Substitutions in a minibinder against a DUF4258 protein

The target is a bacterial DUF4258 domain-containing protein. Its binding site lies mostly on beta strands, with contributions from a helix and a loop, and the binder is a helical protein of 74 residues. All structures and binding effects described here are computed predictions, with no laboratory measurement behind them.

Target sequence: MKRIRLSTHACEQALERGATEAEAEEAIRKGSREPATRGREMCRYNFVFNRTWQGKRYSIKQVAPVIKEEANEIVVITVYTFYF

Starting binder: QIQISEEEREVLREFFESFKKQHDPDISREDLLEDFAEIFKMVAKGADNNPALKRIKNALSKEQLKKLAKEFLQ

This is the structural model for those sequences.
Amino acid sequence: MKRIRLSTHACEQALERGATEAEAEEAIRKGSREPATRGREMCRYNFVFNRTWQGKRYSIKQVAPVIKEEANEIVVITVYTFYF
Amino acid sequence: QIQISEEEREVLREFFESFKKQHDPDISREDLLEDFAEIFKMVAKGADNNPALKRIKNALSKEQLKKLAKEFLQ
Repeated sequence: MKRIRLSTHACEQALERGATEAEAEEAIRKGSREPATRGREMCRYNFVFNRTWQGKRYSIKQVAPVIKEEANEIVVITVYTFYF
Repeated sequence: QIQISEEEREVLREFFESFKKQHDPDISREDLLEDFAEIFKMVAKGADNNPALKRIKNALSKEQLKKLAKEFLQ
């Protein structure tokens, strides 16, 4: 199981968007993956949310890390978060 | 020819605005639109509780998504 690496900056951006480091890691390990541009991949995982985010109520929080998988580690480039 | 309802169009606009808030502010307008279309298609696959997003994904090509996003920027 490869090590997942999130920079301090990536962690801070994820938190601003409502995702913890643990949620990003879970999305990488358990989520779906699809090829993205520039040799990257995008993961996707739905968390049950049923809460308010920025004044609106949502059922699902989707955490979508963009990663670059290398020989010995997975590098997190950024983390998108979408609410449904 | 782009054929989605006004309700579906508003759902797509809300998604685009959310995406835009998270994008790299330094990318070009063209790269923003390309990234949006790609990311929308991937995200909508997991939007099981949102039939409008799934309908839009199935109805519109990447090119049509970019065209609508360009309109949203105006």

In the starting model, F15, F19 and Q22 of the binder's first helix cover the region around target R17, Y80 and F82. The second helix runs across the strands, from target A36 and T37 to F84, which also meets binder A47, N49 and L53. Each variant is made from the reference, the best design so far, and compared with it.

Relative to the starting reference, Q22I with I39M probably binds far worse. In the reference, binder Q22 rests against target R17 and Y80, hydrogen-bonds to the backbone of T81, and uses its own backbone to bond to R17. Binder I39 lies against target M42, Y80 and F82. The variant cannot be placed reliably, so its contacts are unknown. Losing glutamine's polar side chain is a plausible cause, but I39M may contribute.

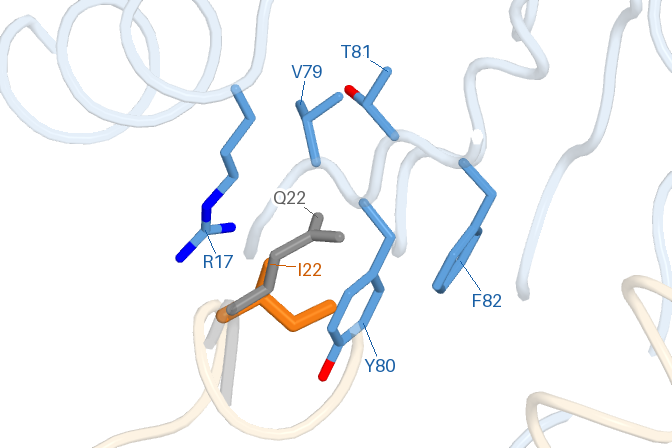
Q22I laid onto the earlier pose, with the old side chain gray, the new one orange, and target residues including R17, Y80 and T81 blue. The close-ups each come from a single predicted structure, whose polar contacts are dashed; the text follows the consensus of the predictions, so the two can differ.

E38Q and I39F modify the second helix, and predicted affinity falls. Binder position 38 stays against target A36, but its hydrogen bond moves from the backbone of target T37 to that of P35. F39 keeps target M42 and Y80 while losing F82, and binder H23 gains a hydrogen bond to Y80. The ring may be too bulky here, though neither substitution is tested alone.

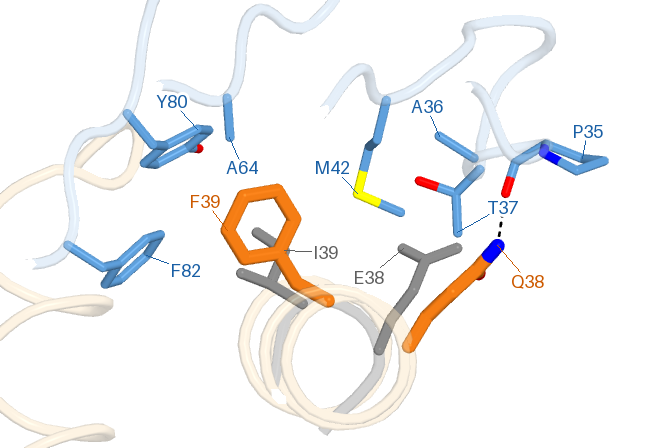
E38Q and I39F with target P35, A36, T37, M42, Y80 and F82.

Introduce E38V and I39V and what you get is a predicted improvement in binding. Binder V38 gives up the hydrogen bond to target T37 and sits against both A36 and T37, while V39 still reaches target M42, Y80 and F82. Compact nonpolar side chains seem to suit this stretch, perhaps because they fit closely without burying a charge. The credit belongs to the pair, and both enter the reference.

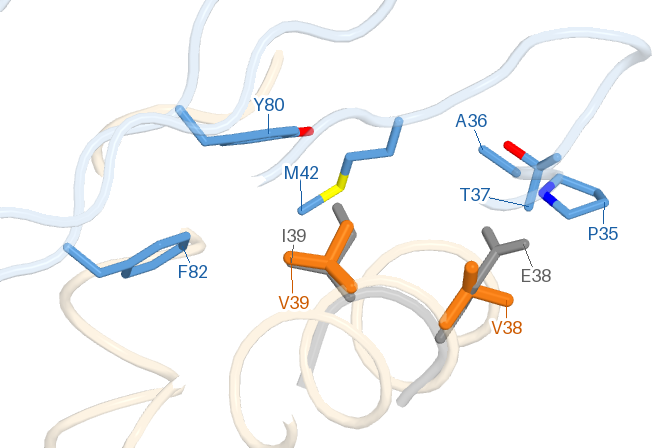
E38V and I39V with target A36, T37, M42, Y80 and F82.

There is reason to expect that D35Q makes binding neither stronger nor weaker. D35, in the binder's second helix, hydrogen-bonds to target T37 and forms a salt bridge with R38. Glutamine bonds to target Y80 instead, and binder H23 also engages that ring. The new interactions may offset those lost, and the reference keeps D35.

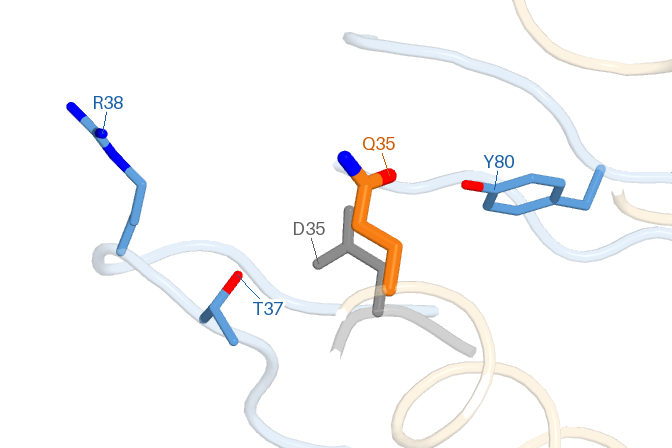
D35Q with target T37, R38 and Y80.

For Q22I with D35E, the prediction is greatly impaired binding. No dependable bound arrangement emerges to compare with binder Q22's bonds to target R17 and T81, or D35's to target T37 and R38. Glutamate preserves the negative charge, and Q22I has now appeared in both severe declines, so suspicion falls on position 22 without being proved.

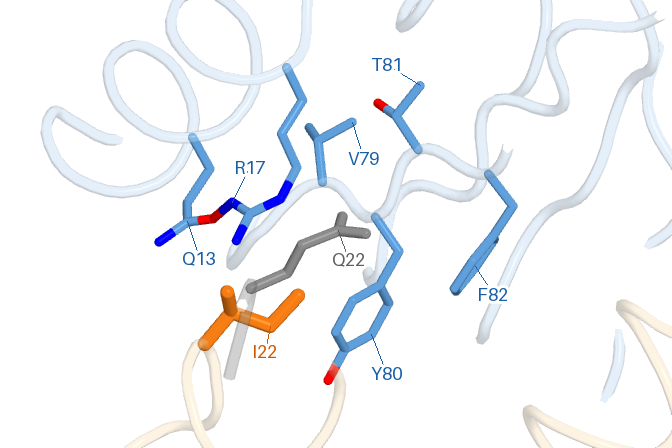
Q22I with target Q13, R17, Y80 and T81.

Relative to the reference, A47R with L53F probably binds much worse. Binder A47, in a loop, and L53, in the third helix, both touch target F84 beforehand; afterwards the binder's placement is uncertain. A long charged side chain and a rigid ring may crowd F84, although their effects cannot be separated.

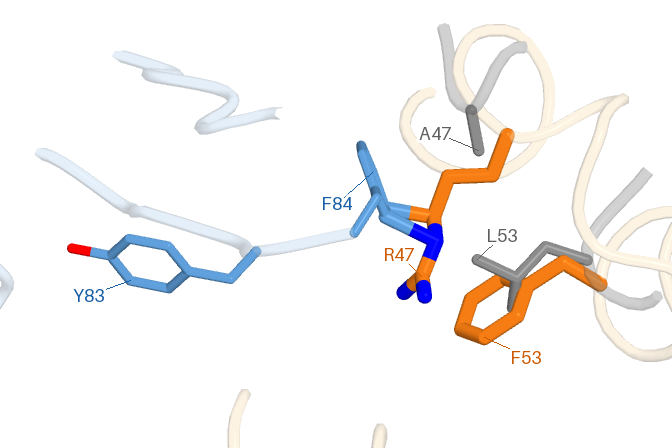
A47R and L53F with target Y83 and F84.

With Q22S as the only substitution, modelled affinity falls sharply. Serine loses the bonds to target R17 and T81, bonding instead to target H9, Q13 and T78 while staying against Y80. Farther away, binder F19 leaves target F82, and binder K45 no longer rests on target E34. New salt bridges from binder D24 to target R38 and R40 do not make up the loss. Serine may be too short to hold the first helix in its former position.

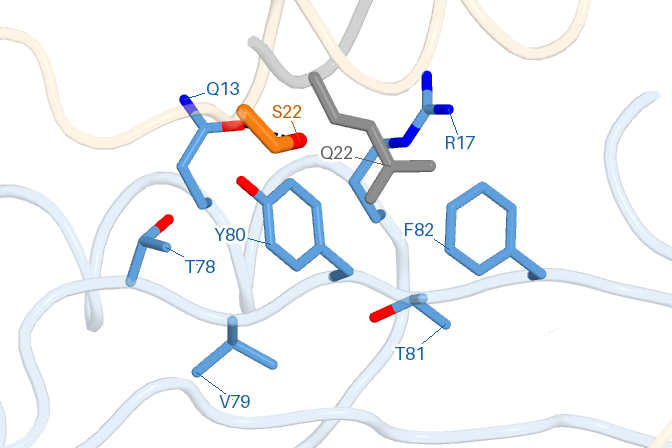
Q22S with target Q13, R17, T78, Y80 and T81.

Introduce M42I into the binder's second helix and the computed result is better binding. Like methionine, isoleucine lies against target E34 and the target's own M42, with a backbone hydrogen bond to target R44. Binder V39 loses its contact with target Y80. These contacts do not explain the gain, although a less flexible side chain may cost less to immobilize. M42I is carried forward.

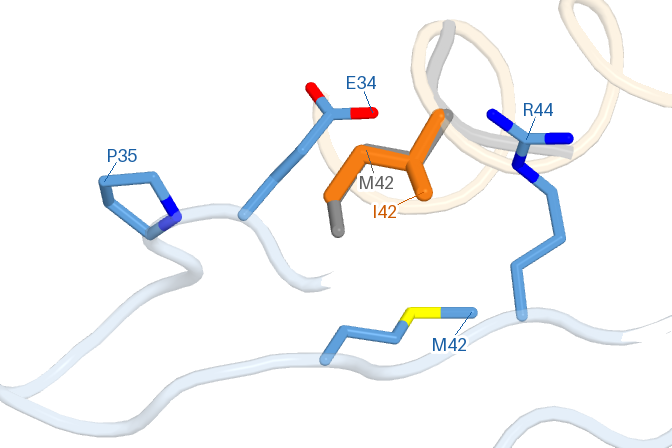
Binder M42I with target E34, P35, M42 and R44.

N49F can be expected to leave binding about as strong as before. In the reference, this binder loop residue touches target I60 and F84 and hydrogen-bonds to the F84 backbone. Phenylalanine keeps both neighbors but loses the bond. Its larger nonpolar surface may compensate, and the reference is unchanged.

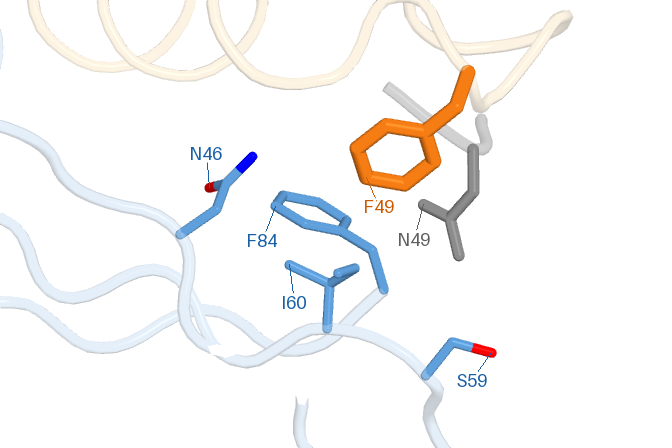
N49F with target N46, S59, I60 and F84.

The prediction for H23S with D31N is improved binding. Binder H23, in a loop, only grazes target Y80, and serine there makes no lasting contact. In the second helix, binder position 31 brushes target R38 before and after. Binder V39 regains target Y80, so a small settling of the interface is possible, but the direct contacts offer little explanation. Both substitutions join the reference, their separate contributions unknown.

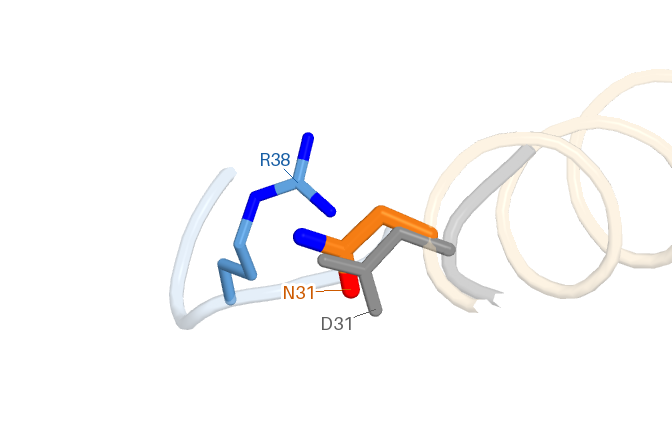
D31N with target R38.

Relative to this reference, N58K probably binds about the same. Neither asparagine nor lysine at this position in the binder's third helix stays in contact with the target, so the added positive charge presumably has no partner there. N58 remains.

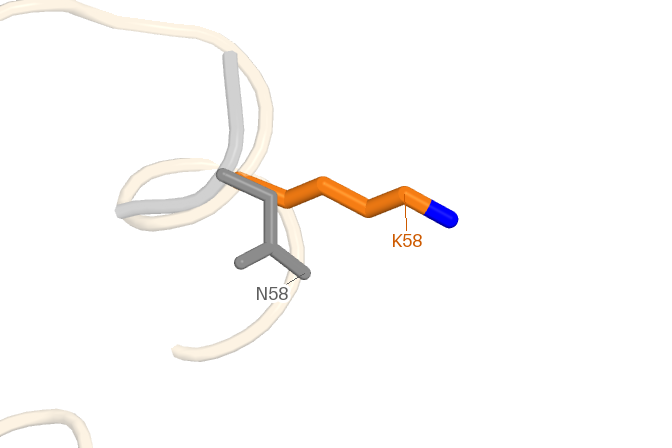
N58K, with no target residue near enough to draw.

When the binder is modified through Q22Y, its predicted affinity falls. Tyrosine keeps target R17 and Y80 as neighbors, adds V79, and still hydrogen-bonds to the T81 backbone, but the backbone bond to R17 disappears. Retaining the T81 bond may explain why the decline is milder than with serine, while the ring may disturb the geometry that glutamine allows.

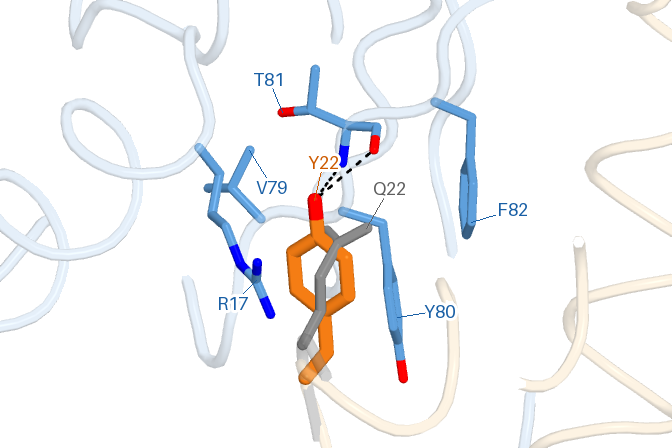
Q22Y with target R17, V79, Y80 and T81.

Introduce F19I into the first helix and what you get is a decline in modelled binding. Isoleucine touches target Y80 and F82 just as phenylalanine does, and binder N31 comes to rest against target R38. The partners alone do not account for the result. A flat aromatic ring probably fits these target rings better than a smaller, branched side chain.

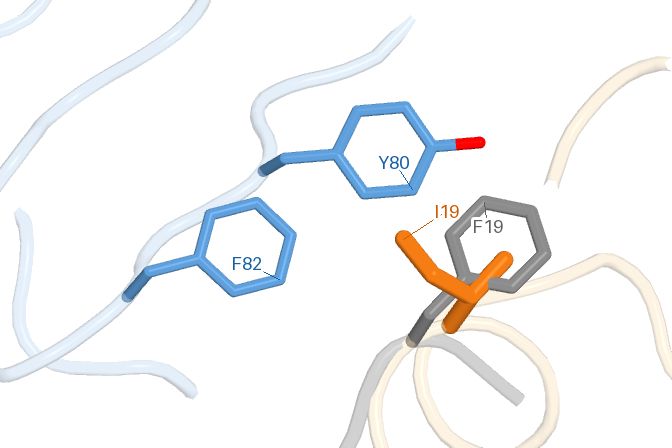
F19I with target Y80 and F82.

There is reason to expect that D48E with K70L makes little difference to binding. Binder D48, in a loop, only skims target N46, and glutamate adds an equally faint touch on target I60. Position 70, in the binder's fourth helix, has no persistent target contact with either side chain. Both seem peripheral, and neither substitution is kept.

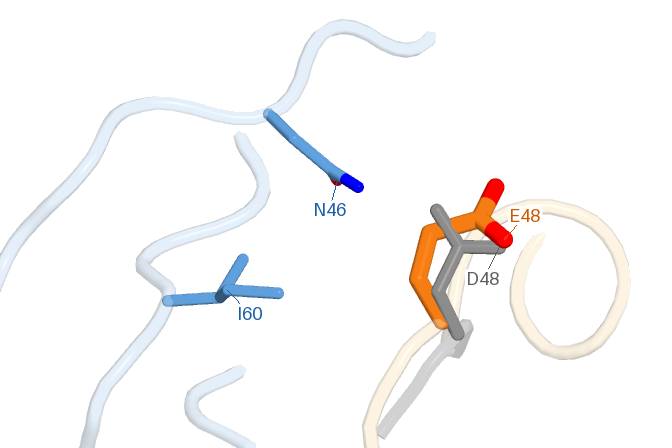
D48E with target N46 and I60.

For S18E, the prediction is essentially unaltered binding. Serine, in the binder's first helix, is at the edge of contact with target T81 and F82, whereas glutamate lies against F82. Binder I42 gains packing against target R44, but binder F19 and V39 both lose F82. The gains and losses may cancel, and S18 stays.

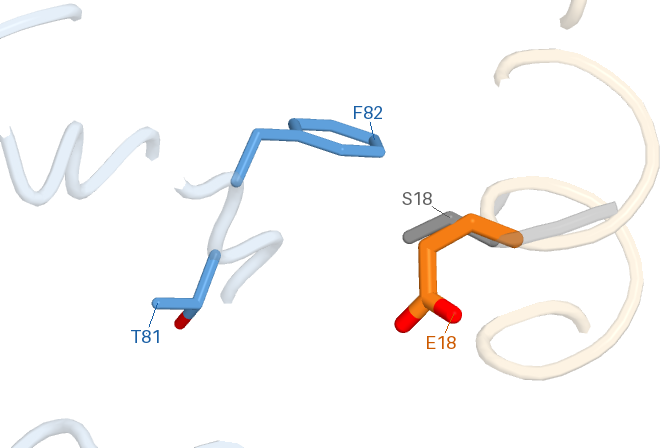
S18E with target T81 and F82.

Relative to the reference, A47M with L53M probably binds about equally well. Both methionines keep the contact with target F84. Binder F15 now reaches F84 too, and binder V43 rests against target Q62, while binder N49 loses its hold on target I60 and F84. Flexible nonpolar chains seem to be accommodated here more easily than the arginine and phenylalanine pair, but they are not carried forward.

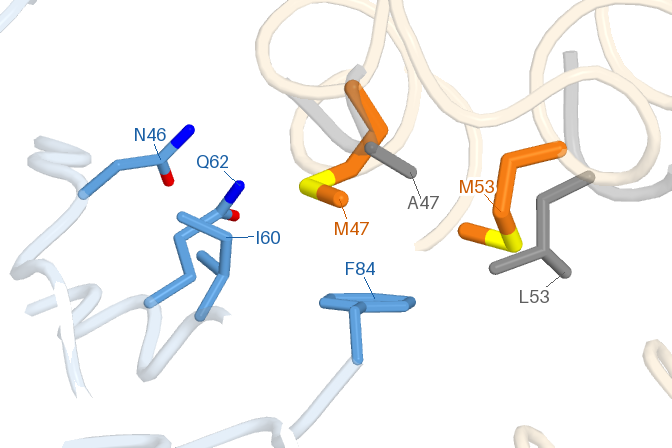
A47M and L53M with target N46, I60, Q62 and F84.

The best design overall carries H23S, D31N, E38V, I39V and M42I. It is predicted to bind far better than the starting binder, and its interface is modelled with confidence.

Final binder: QIQISEEEREVLREFFESFKKQSDPDISRENLLEDFAVVFKIVAKGADNNPALKRIKNALSKEQLKKLAKEFLQ

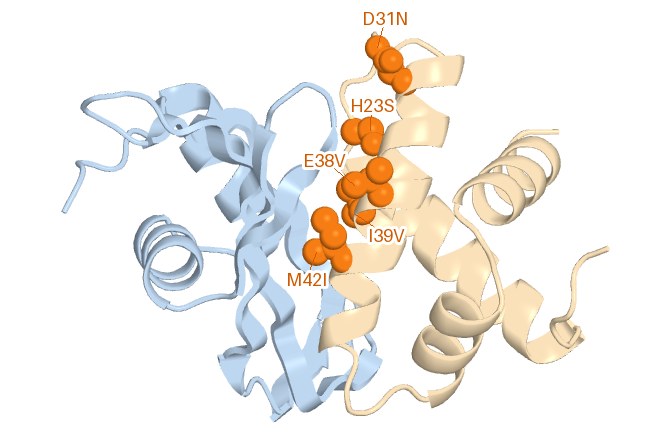
The final complex, with the target pale blue, the binder pale orange, and side chains that differ from the start as orange spheres.

The predictions favor a binder that covers target Y80, F82 and F84 with nonpolar side chains, here F15, F19, V39, V43, A47 and L53. Phenylalanine is preferred to isoleucine at binder position 19. Along the second helix, compact branched residues do best: valines at 38 and 39, tested as a pair, and isoleucine at 42, together facing target E34, A36, T37 and M42.

Among polar residues, the clearest predicted preference is for glutamine at binder position 22, linking target R17 and the T81 backbone. Binder D35 and K45 form salt bridges with target R38 and E34, although D35 tolerates glutamine and K45 is untested. Binder N49 likewise tolerates phenylalanine, and the peripheral S23 and N31 are favored together for unclear reasons. The predictions argue against replacing Q22, trading F19 for isoleucine, combining Q38 with F39, or placing R47 and F53 together beside target F84.